# Side chains at the interface of a minibinder and a bacterial EF-hand protein

A tryptophan lies at the center of the binding site on this target, a bacterial EF-hand domain-containing protein. Its broad ring projects from a helix, with nonpolar patches and charged side chains arranged around it. A 64-residue minibinder lays two helices across this surface.

Target sequence: MIDYTKFDVMFMDEVIASVDLKPEGSDKPYVINYIKGFNKQFSPDSEGYITKEELERWLKWRVFPSTRVNAKELLAKLGLNNYNRWAIVRKTHGVMADDEIWIRFKGETLKHRDVTLRKYLYYPEEA

Starting binder sequence: MTRYEKEVLGDIAFEAANRNARIMFLLLKLHGLRSREDREEYARASAARDVAVAILDSLEKEDN

All structures and binding effects described here are computed and would need experiments to confirm them.

Both binder helices meet the tryptophan, target Trp61. Each variant below makes two replacements in the parent sequence, meaning the best binder so far, and these are carried forward only if predicted binding improves.

## The charged rim and the surroundings of target Trp61

The first variant is Lys29→Met + Asp50→Leu. Binder Lys29, on helix 1, lies against target Phe11 and Ile35 and forms a salt bridge with target Glu14. Binder Asp50, on helix 2, pairs with target Arg57.

One would expect this variant to bind far more weakly than the parent sequence. No reliable bound arrangement emerges, so the new contacts are unknown. Both new side chains are nonpolar, and the loss of charge pairing is a likely cause.

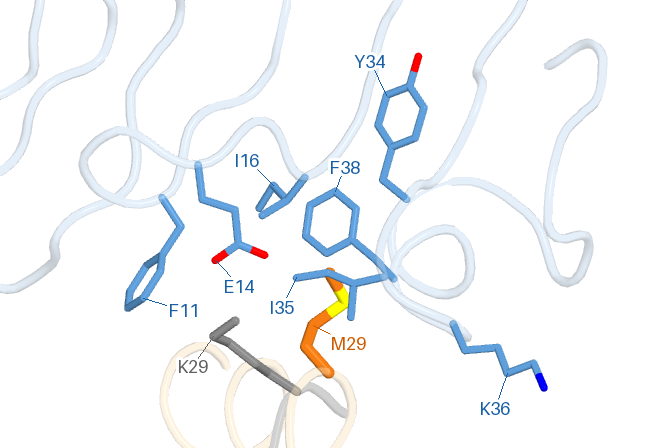
Lys29→Met is overlaid on the parent's pose near target Phe11, Glu14 and Ile35, with the old side chain gray, the new one orange and target residues blue. Here and below, any dashes link polar atoms that lie close in one sampled model; the text counts only contacts that most of the models share.

Val53→Tyr + Asp57→Lys alters helix 2, where Val53 rests against target Arg57 and Trp61, and binder Asp57 pairs with target Lys60.

Predicted recognition of the target is much poorer, and the binder's placement is uncertain. Tyrosine may be too large for the valine's space, while the charge reversal would bring two lysines together. Either could account for the result.

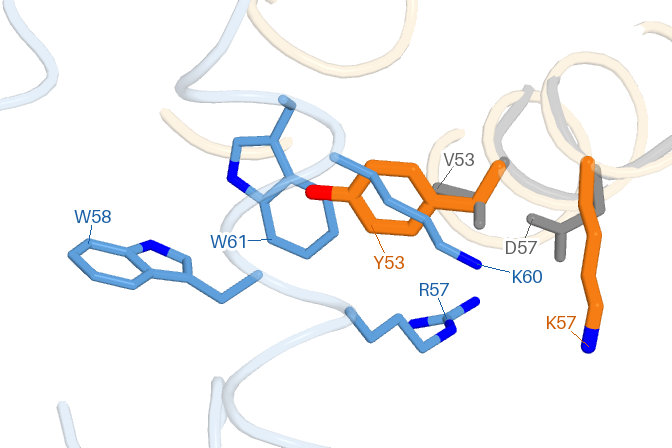
Val53→Tyr + Asp57→Lys is overlaid on the parent's pose beside target Arg57, Lys60 and Trp61.

Glu7→Tyr + Asn18→Val changes helix 1. Binder Glu7 touches target Val69, and binder Asn18 makes a hydrogen bond to the backbone of target Trp61.

Modeling suggests that the pair greatly loosens binding, leaving no dependable complex to inspect. A valine side chain cannot form hydrogen bonds, so it may leave a polar backbone group covered but without a partner.

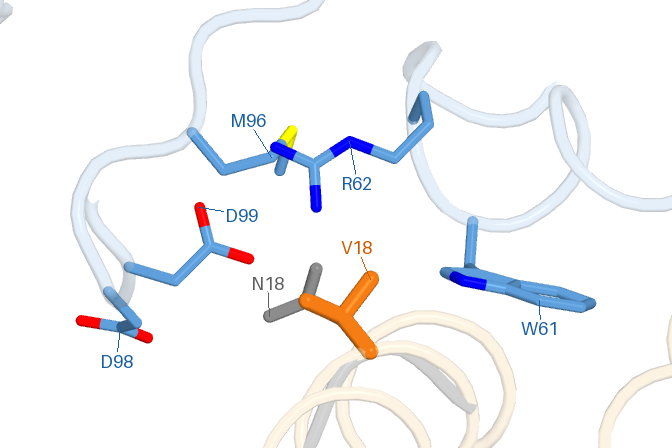
Asn18→Val is overlaid on the parent's pose near target Trp61, Arg62 and Asp99.

Asp11→Trp + Asp50→Trp replaces an aspartate on each helix. These form salt bridges with target Arg68 and Arg57, respectively.

The prediction is for much weaker binding than the parent sequence, with no settled geometry. Tryptophan can stack against arginine, but here the bulky rings probably cannot make up for the missing negative charges.

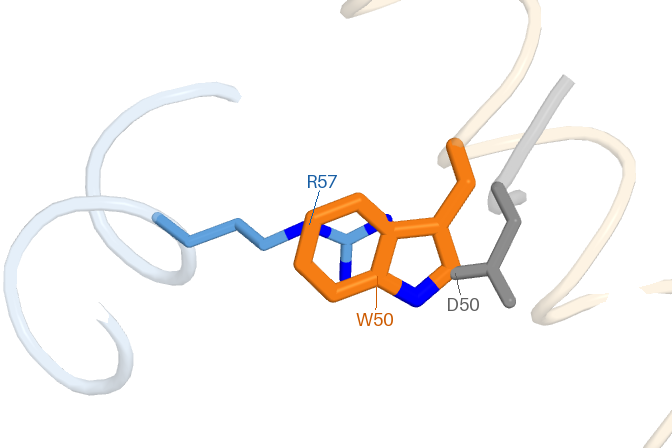
Asp50→Trp is overlaid on the parent's pose beside target Arg57.

Leu28→Gln + Lys29→Ile changes neighbors late in helix 1. The leucine covers target Gly37 and Phe38, while the lysine contacts target Phe11, Ile35 and Glu14.

This variant would be expected to bind far less tightly, and its contacts cannot be assigned. Glutamine puts a polar group on a nonpolar patch, and isoleucine lacks lysine's reach and charge, so both may contribute.

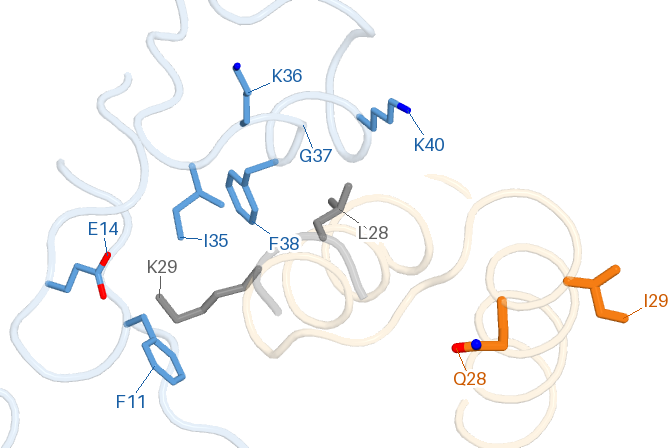
Leu28→Gln + Lys29→Ile is overlaid on the parent's pose near target Phe11, Glu14, Gly37 and Phe38.

Glu7→Ile + Asn18→Ser replaces the glutamate beside target Val69 and the asparagine bonded to the backbone of target Trp61.

Computed recognition is much poorer, with no trustworthy placement. Serine can form hydrogen bonds but is shorter than asparagine and may not reach the backbone. The share due to binder position 7 cannot be separated out.

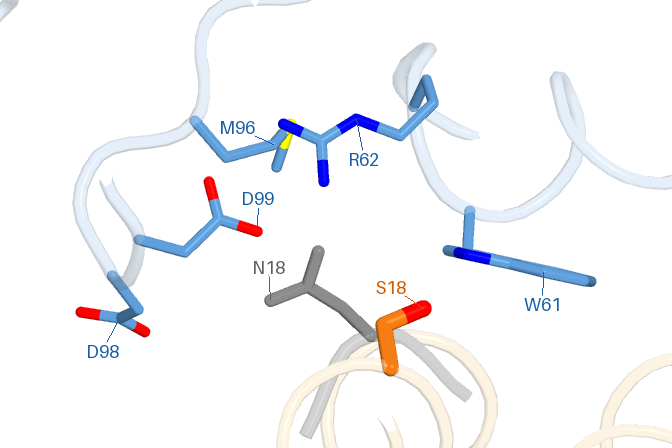
Asn18→Ser is overlaid on the parent's pose near target Trp61, Met96 and Asp99.

Tyr42→Trp + Arg49→Glu lies on helix 2. The tyrosine contacts target Lys40, and the arginine leans on target Trp61, close to the like charge of target Arg57.

The model points to a large loss of binding and gives no clear bound structure. Charge alone would favor glutamate here. Perhaps arginine's long side chain is worth more as packing against the ring, or the new tryptophan fits poorly.

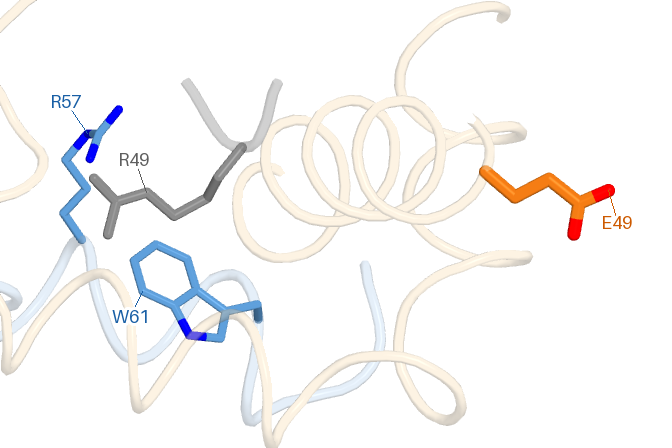
Arg49→Glu is overlaid on the parent's pose beside target Arg57 and Trp61.

Glu7→Gln + Asp50→Glu neutralizes the side chain touching target Val69 and lengthens the one paired with target Arg57.

Binding is predicted to fall far below that of the parent sequence. No reliable contacts are available to explain so large an effect from such mild changes. The salt bridge may depend on aspartate's length, although this variant does not isolate it.

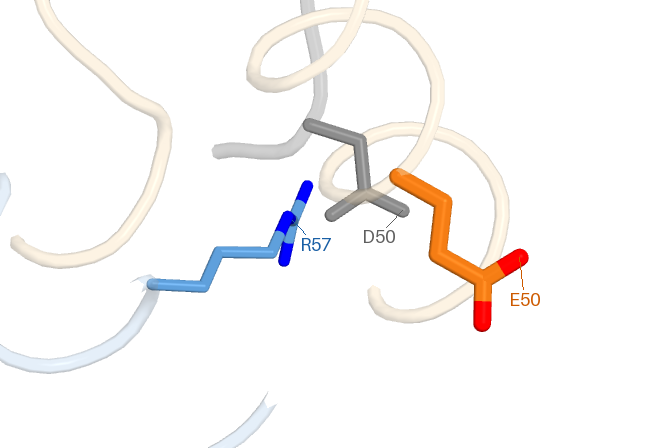
Asp50→Glu is overlaid on the parent's pose next to target Arg57.

## The target's loops and strand patch

Arg22→Ile + Met24→Ser alters helix 1. Binder Arg22 hydrogen-bonds to the backbone of target Asp98, lies along target Asp99 and pairs with target Glu100. Binder Met24 only grazes target Gln41.

One would expect much weaker binding, and the complex is poorly defined. Isoleucine offers this acidic loop neither charge nor side-chain hydrogen bonds, making it the likelier cause.

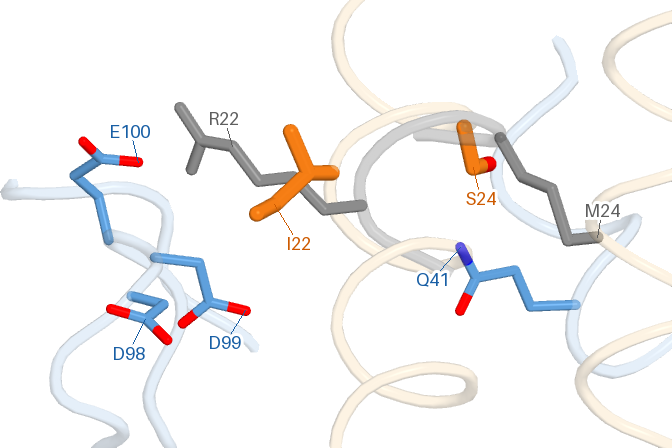
Arg22→Ile + Met24→Ser is overlaid on the parent's pose near target Gln41, Asp98, Asp99 and Glu100.

Glu7→Leu + Lys29→Ile replaces the glutamate against target Val69 and the lysine that crosses target Phe11 and Ile35 to reach target Glu14.

Recognition is predicted to be far poorer, again without a credible pose. All three variants lacking binder Lys29 fare alike, which suggests that its salt bridge matters, though each carries another replacement.

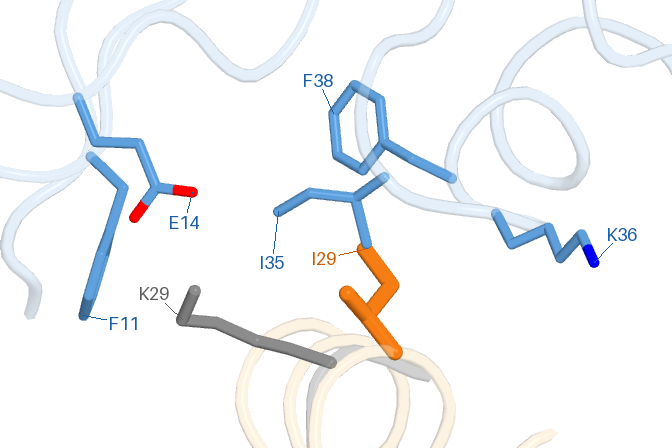
Lys29→Ile is overlaid on the parent's pose near target Phe11, Glu14 and Ile35.

Glu15→Asp + Asp63→Leu involves both helices. Binder Glu15 has no lasting contact with the target, and binder Asp63, at the end of helix 2, just brushes target Thr67.

The modeled complex suggests that this pair tightens binding, and the variant becomes the parent sequence. Binder Leu63 now rests on target Thr67, while binder Asp15 still has no steady partner. Elsewhere, binder Asp11 adds packing against target Arg68. Leucine plausibly suits threonine's methyl group, but neither replacement is tested alone.

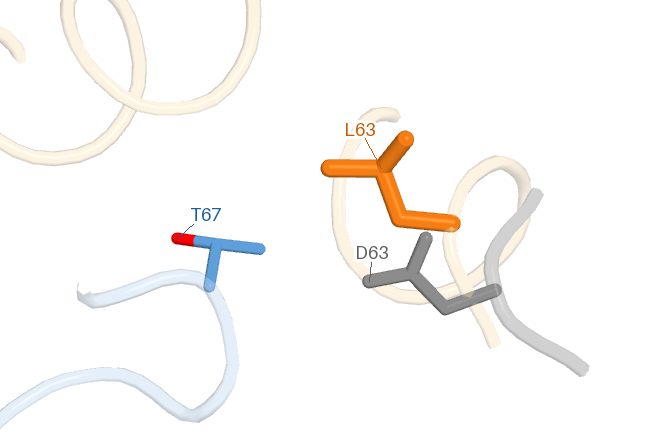
Asp63→Leu is shown beside target Thr67.

Glu7→Met + Phe25→Thr changes helix 1. The glutamate touches target Val69, and the phenylalanine sits among target Phe11, Ile16, Phe38 and Ile101.

Predicted recognition is better, and both replacements join the parent sequence. Binder Met7 keeps the contact with target Val69. Binder Thr25 touches only target Ile101, while binder Leu26 now meets target Phe11.

Methionine may suit a valine neighbor better than a charged group does, and the smaller threonine may let the helix settle. The contacts do not fully explain the gain, since considerable aromatic packing is lost, and the credit cannot be divided.

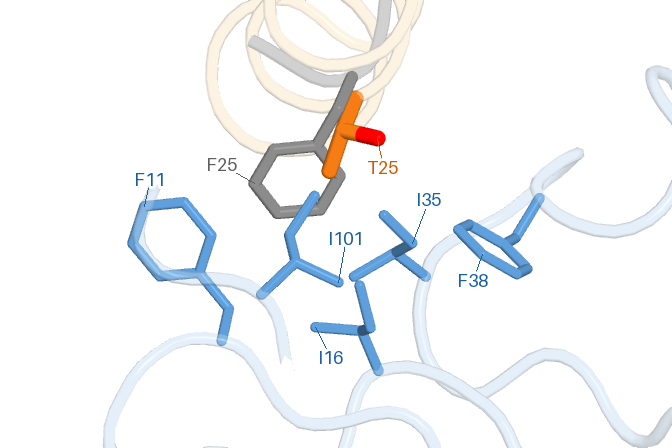
Phe25→Thr is shown with target Phe11, Ile16, Ile35, Phe38 and Ile101.

## The target segment from Arg57 to Val69

Tyr4→Trp + Arg49→Val replaces a helix 1 tyrosine lying on target Val69 and the helix 2 arginine that contacts target Trp61 near target Arg57.

One would expect far weaker binding than with the parent sequence, and no firm pose is found. Removing the like charge again brings no net benefit. Valine may be too short to cover target Trp61, or the larger ring at binder position 4 may interfere.

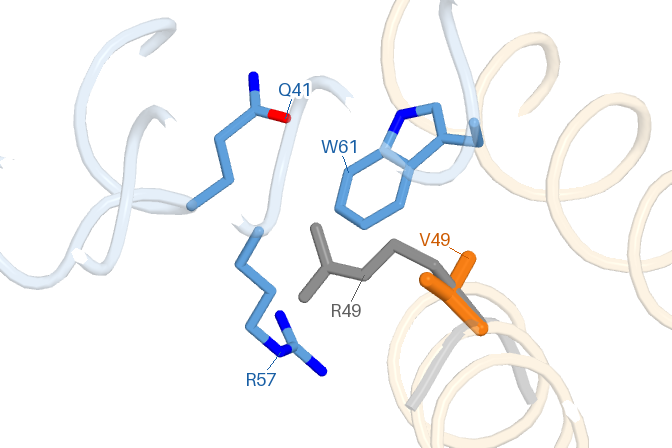
Arg49→Val is overlaid on the parent's pose near target Gln41, Arg57 and Trp61.

Leu33→Tyr + Asp57→Pro changes a binder loop residue with no regular target contact and the aspartate paired with target Lys60.

Modeled recognition is much poorer, and the new contacts remain undetermined. Proline removes the charge and lacks the backbone hydrogen that a helix uses for bonding, so it may also distort helix 2.

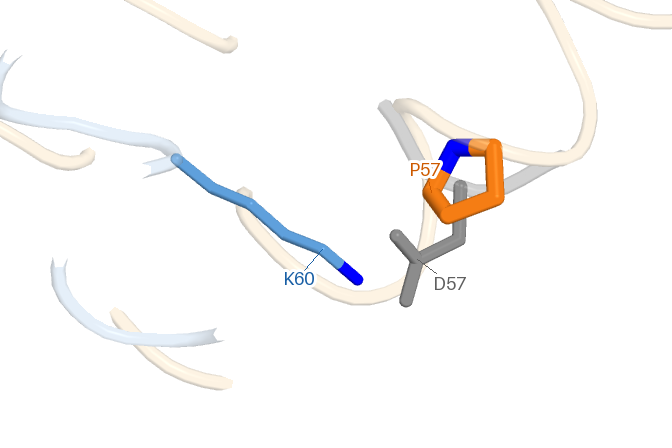
Asp57→Pro is overlaid on the parent's pose beside target Lys60.

Asp11→Asn + Leu33→Glu replaces the aspartate that both lies against and pairs with target Arg68, along with the loop leucine that has no steady target partner.

The modeled complex suggests looser binding, though the loss is less severe than in the preceding variant. Binder Asn11 loses target Arg68 and only skims target Thr67. Binder Glu33 makes no lasting contact, and binder Asp57 gains packing against target Lys60. Because asparagine nearly matches aspartate in shape, the missing charge is the probable cause.

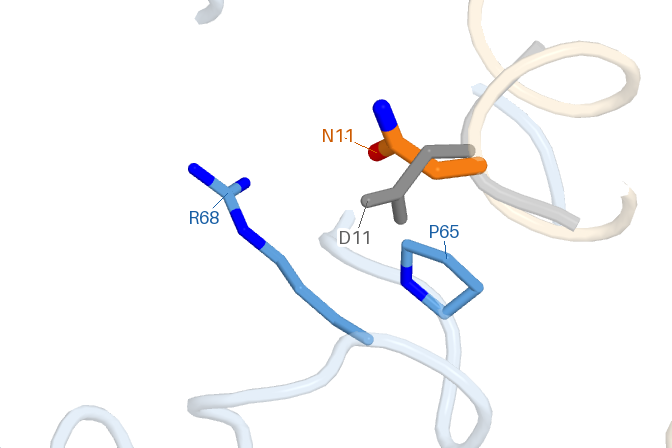
Asp11→Asn is shown with target Pro65 and Arg68.

Asp11→Tyr + Leu59→Ser changes the same partner of target Arg68 and a helix 2 leucine in marginal contact with target Thr67.

The prediction is a large weakening, with no well-defined complex. Tyrosine cannot supply the salt bridge, and serine may make helix 2 less stable.

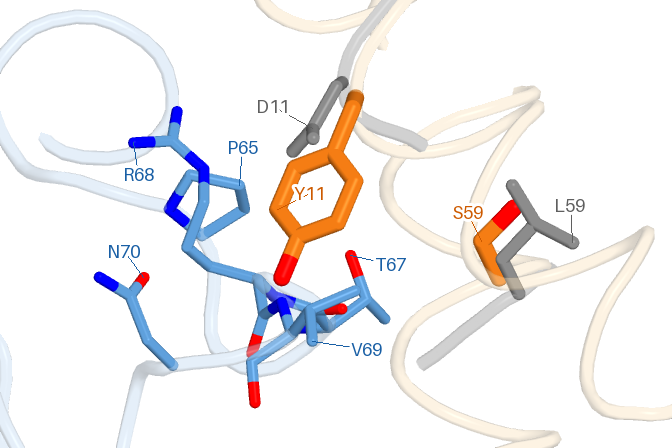
Asp11→Tyr + Leu59→Ser is overlaid on the parent's pose near target Thr67, Arg68 and Val69.

Asp11→Glu + Asp57→Ile replaces the aspartates paired with target Arg68 and Lys60, respectively.

This variant would be expected to bind much more weakly, and its position on the target is unresolved. Isoleucine cannot pair with lysine, and glutamate may hold its charge too far out. Either effect could be responsible.

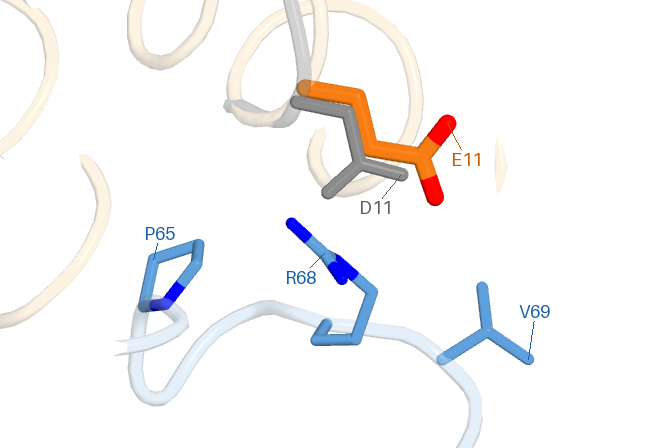
Asp11→Glu is overlaid on the parent's pose near target Pro65, Arg68 and Val69.

Phe14→Ala + Leu63→Arg changes two nonpolar residues. Binder Phe14, on helix 1, nestles among target Lys60, Trp61, Val63, Phe64, Pro65 and Met96. Binder Leu63 rests on target Thr67.

Predicted recognition is far poorer. The binder adopts a different pose, in which neither new side chain keeps contact with the target. Alanine probably leaves the phenylalanine's pocket unfilled, and losing the leucine may add to the cost.

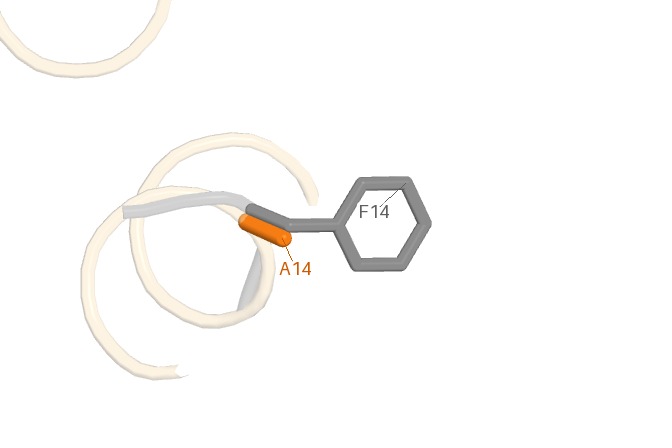
Phe14→Ala is shown with the parent binder laid onto the variant's pose, with no target residue near enough to draw.

## The whole interface

The best design of the series carries Glu7→Met + Glu15→Asp + Phe25→Thr + Asp63→Leu. It is predicted to bind far better than the starting design, and its interface is modeled with confidence.

Final binder sequence: MTRYEKMVLGDIAFDAANRNARIMTLLLKLHGLRSREDREEYARASAARDVAVAILDSLEKELN

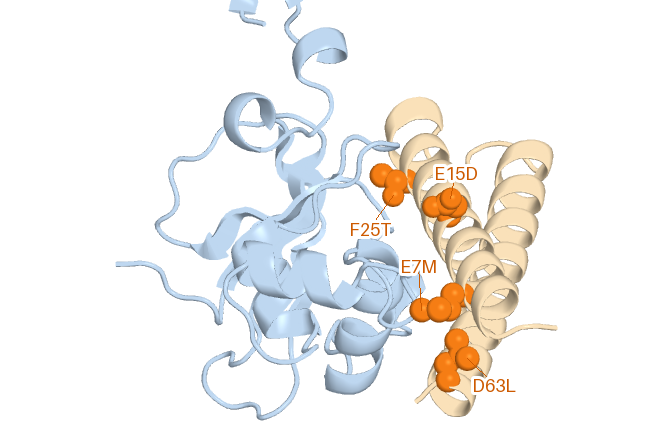
The final complex shows the target in pale blue and the binder in pale orange, with side chains that differ from the start as orange spheres.

At the center of the site, the predictions favor a large aromatic side chain at binder position 14. Binder Ala17, Ala21, Arg49 and Val53 pack around target Trp61, and binder Asn18 bonds to its backbone.

Around this core, they favor complementary charges. Binder Asp11, Asp50, Asp57 and Glu60 meet target Arg68, Arg57, Lys60 and Arg85, respectively, while binder Arg22 and Lys29 meet target Glu100 and Glu14. Toward the edges, the preferred design has nonpolar residues at binder positions 7 and 63, and a small threonine at 25 with binder Leu26 reaching target Phe11.

The predictions argue against neutralizing or reversing the salt bridges, shrinking binder Phe14, replacing binder Asn18 or Arg49, crowding binder position 53, or putting proline in helix 2. Even lengthening a paired aspartate to glutamate calls for caution. Since every variant combines two replacements, each of these preferences remains an inference.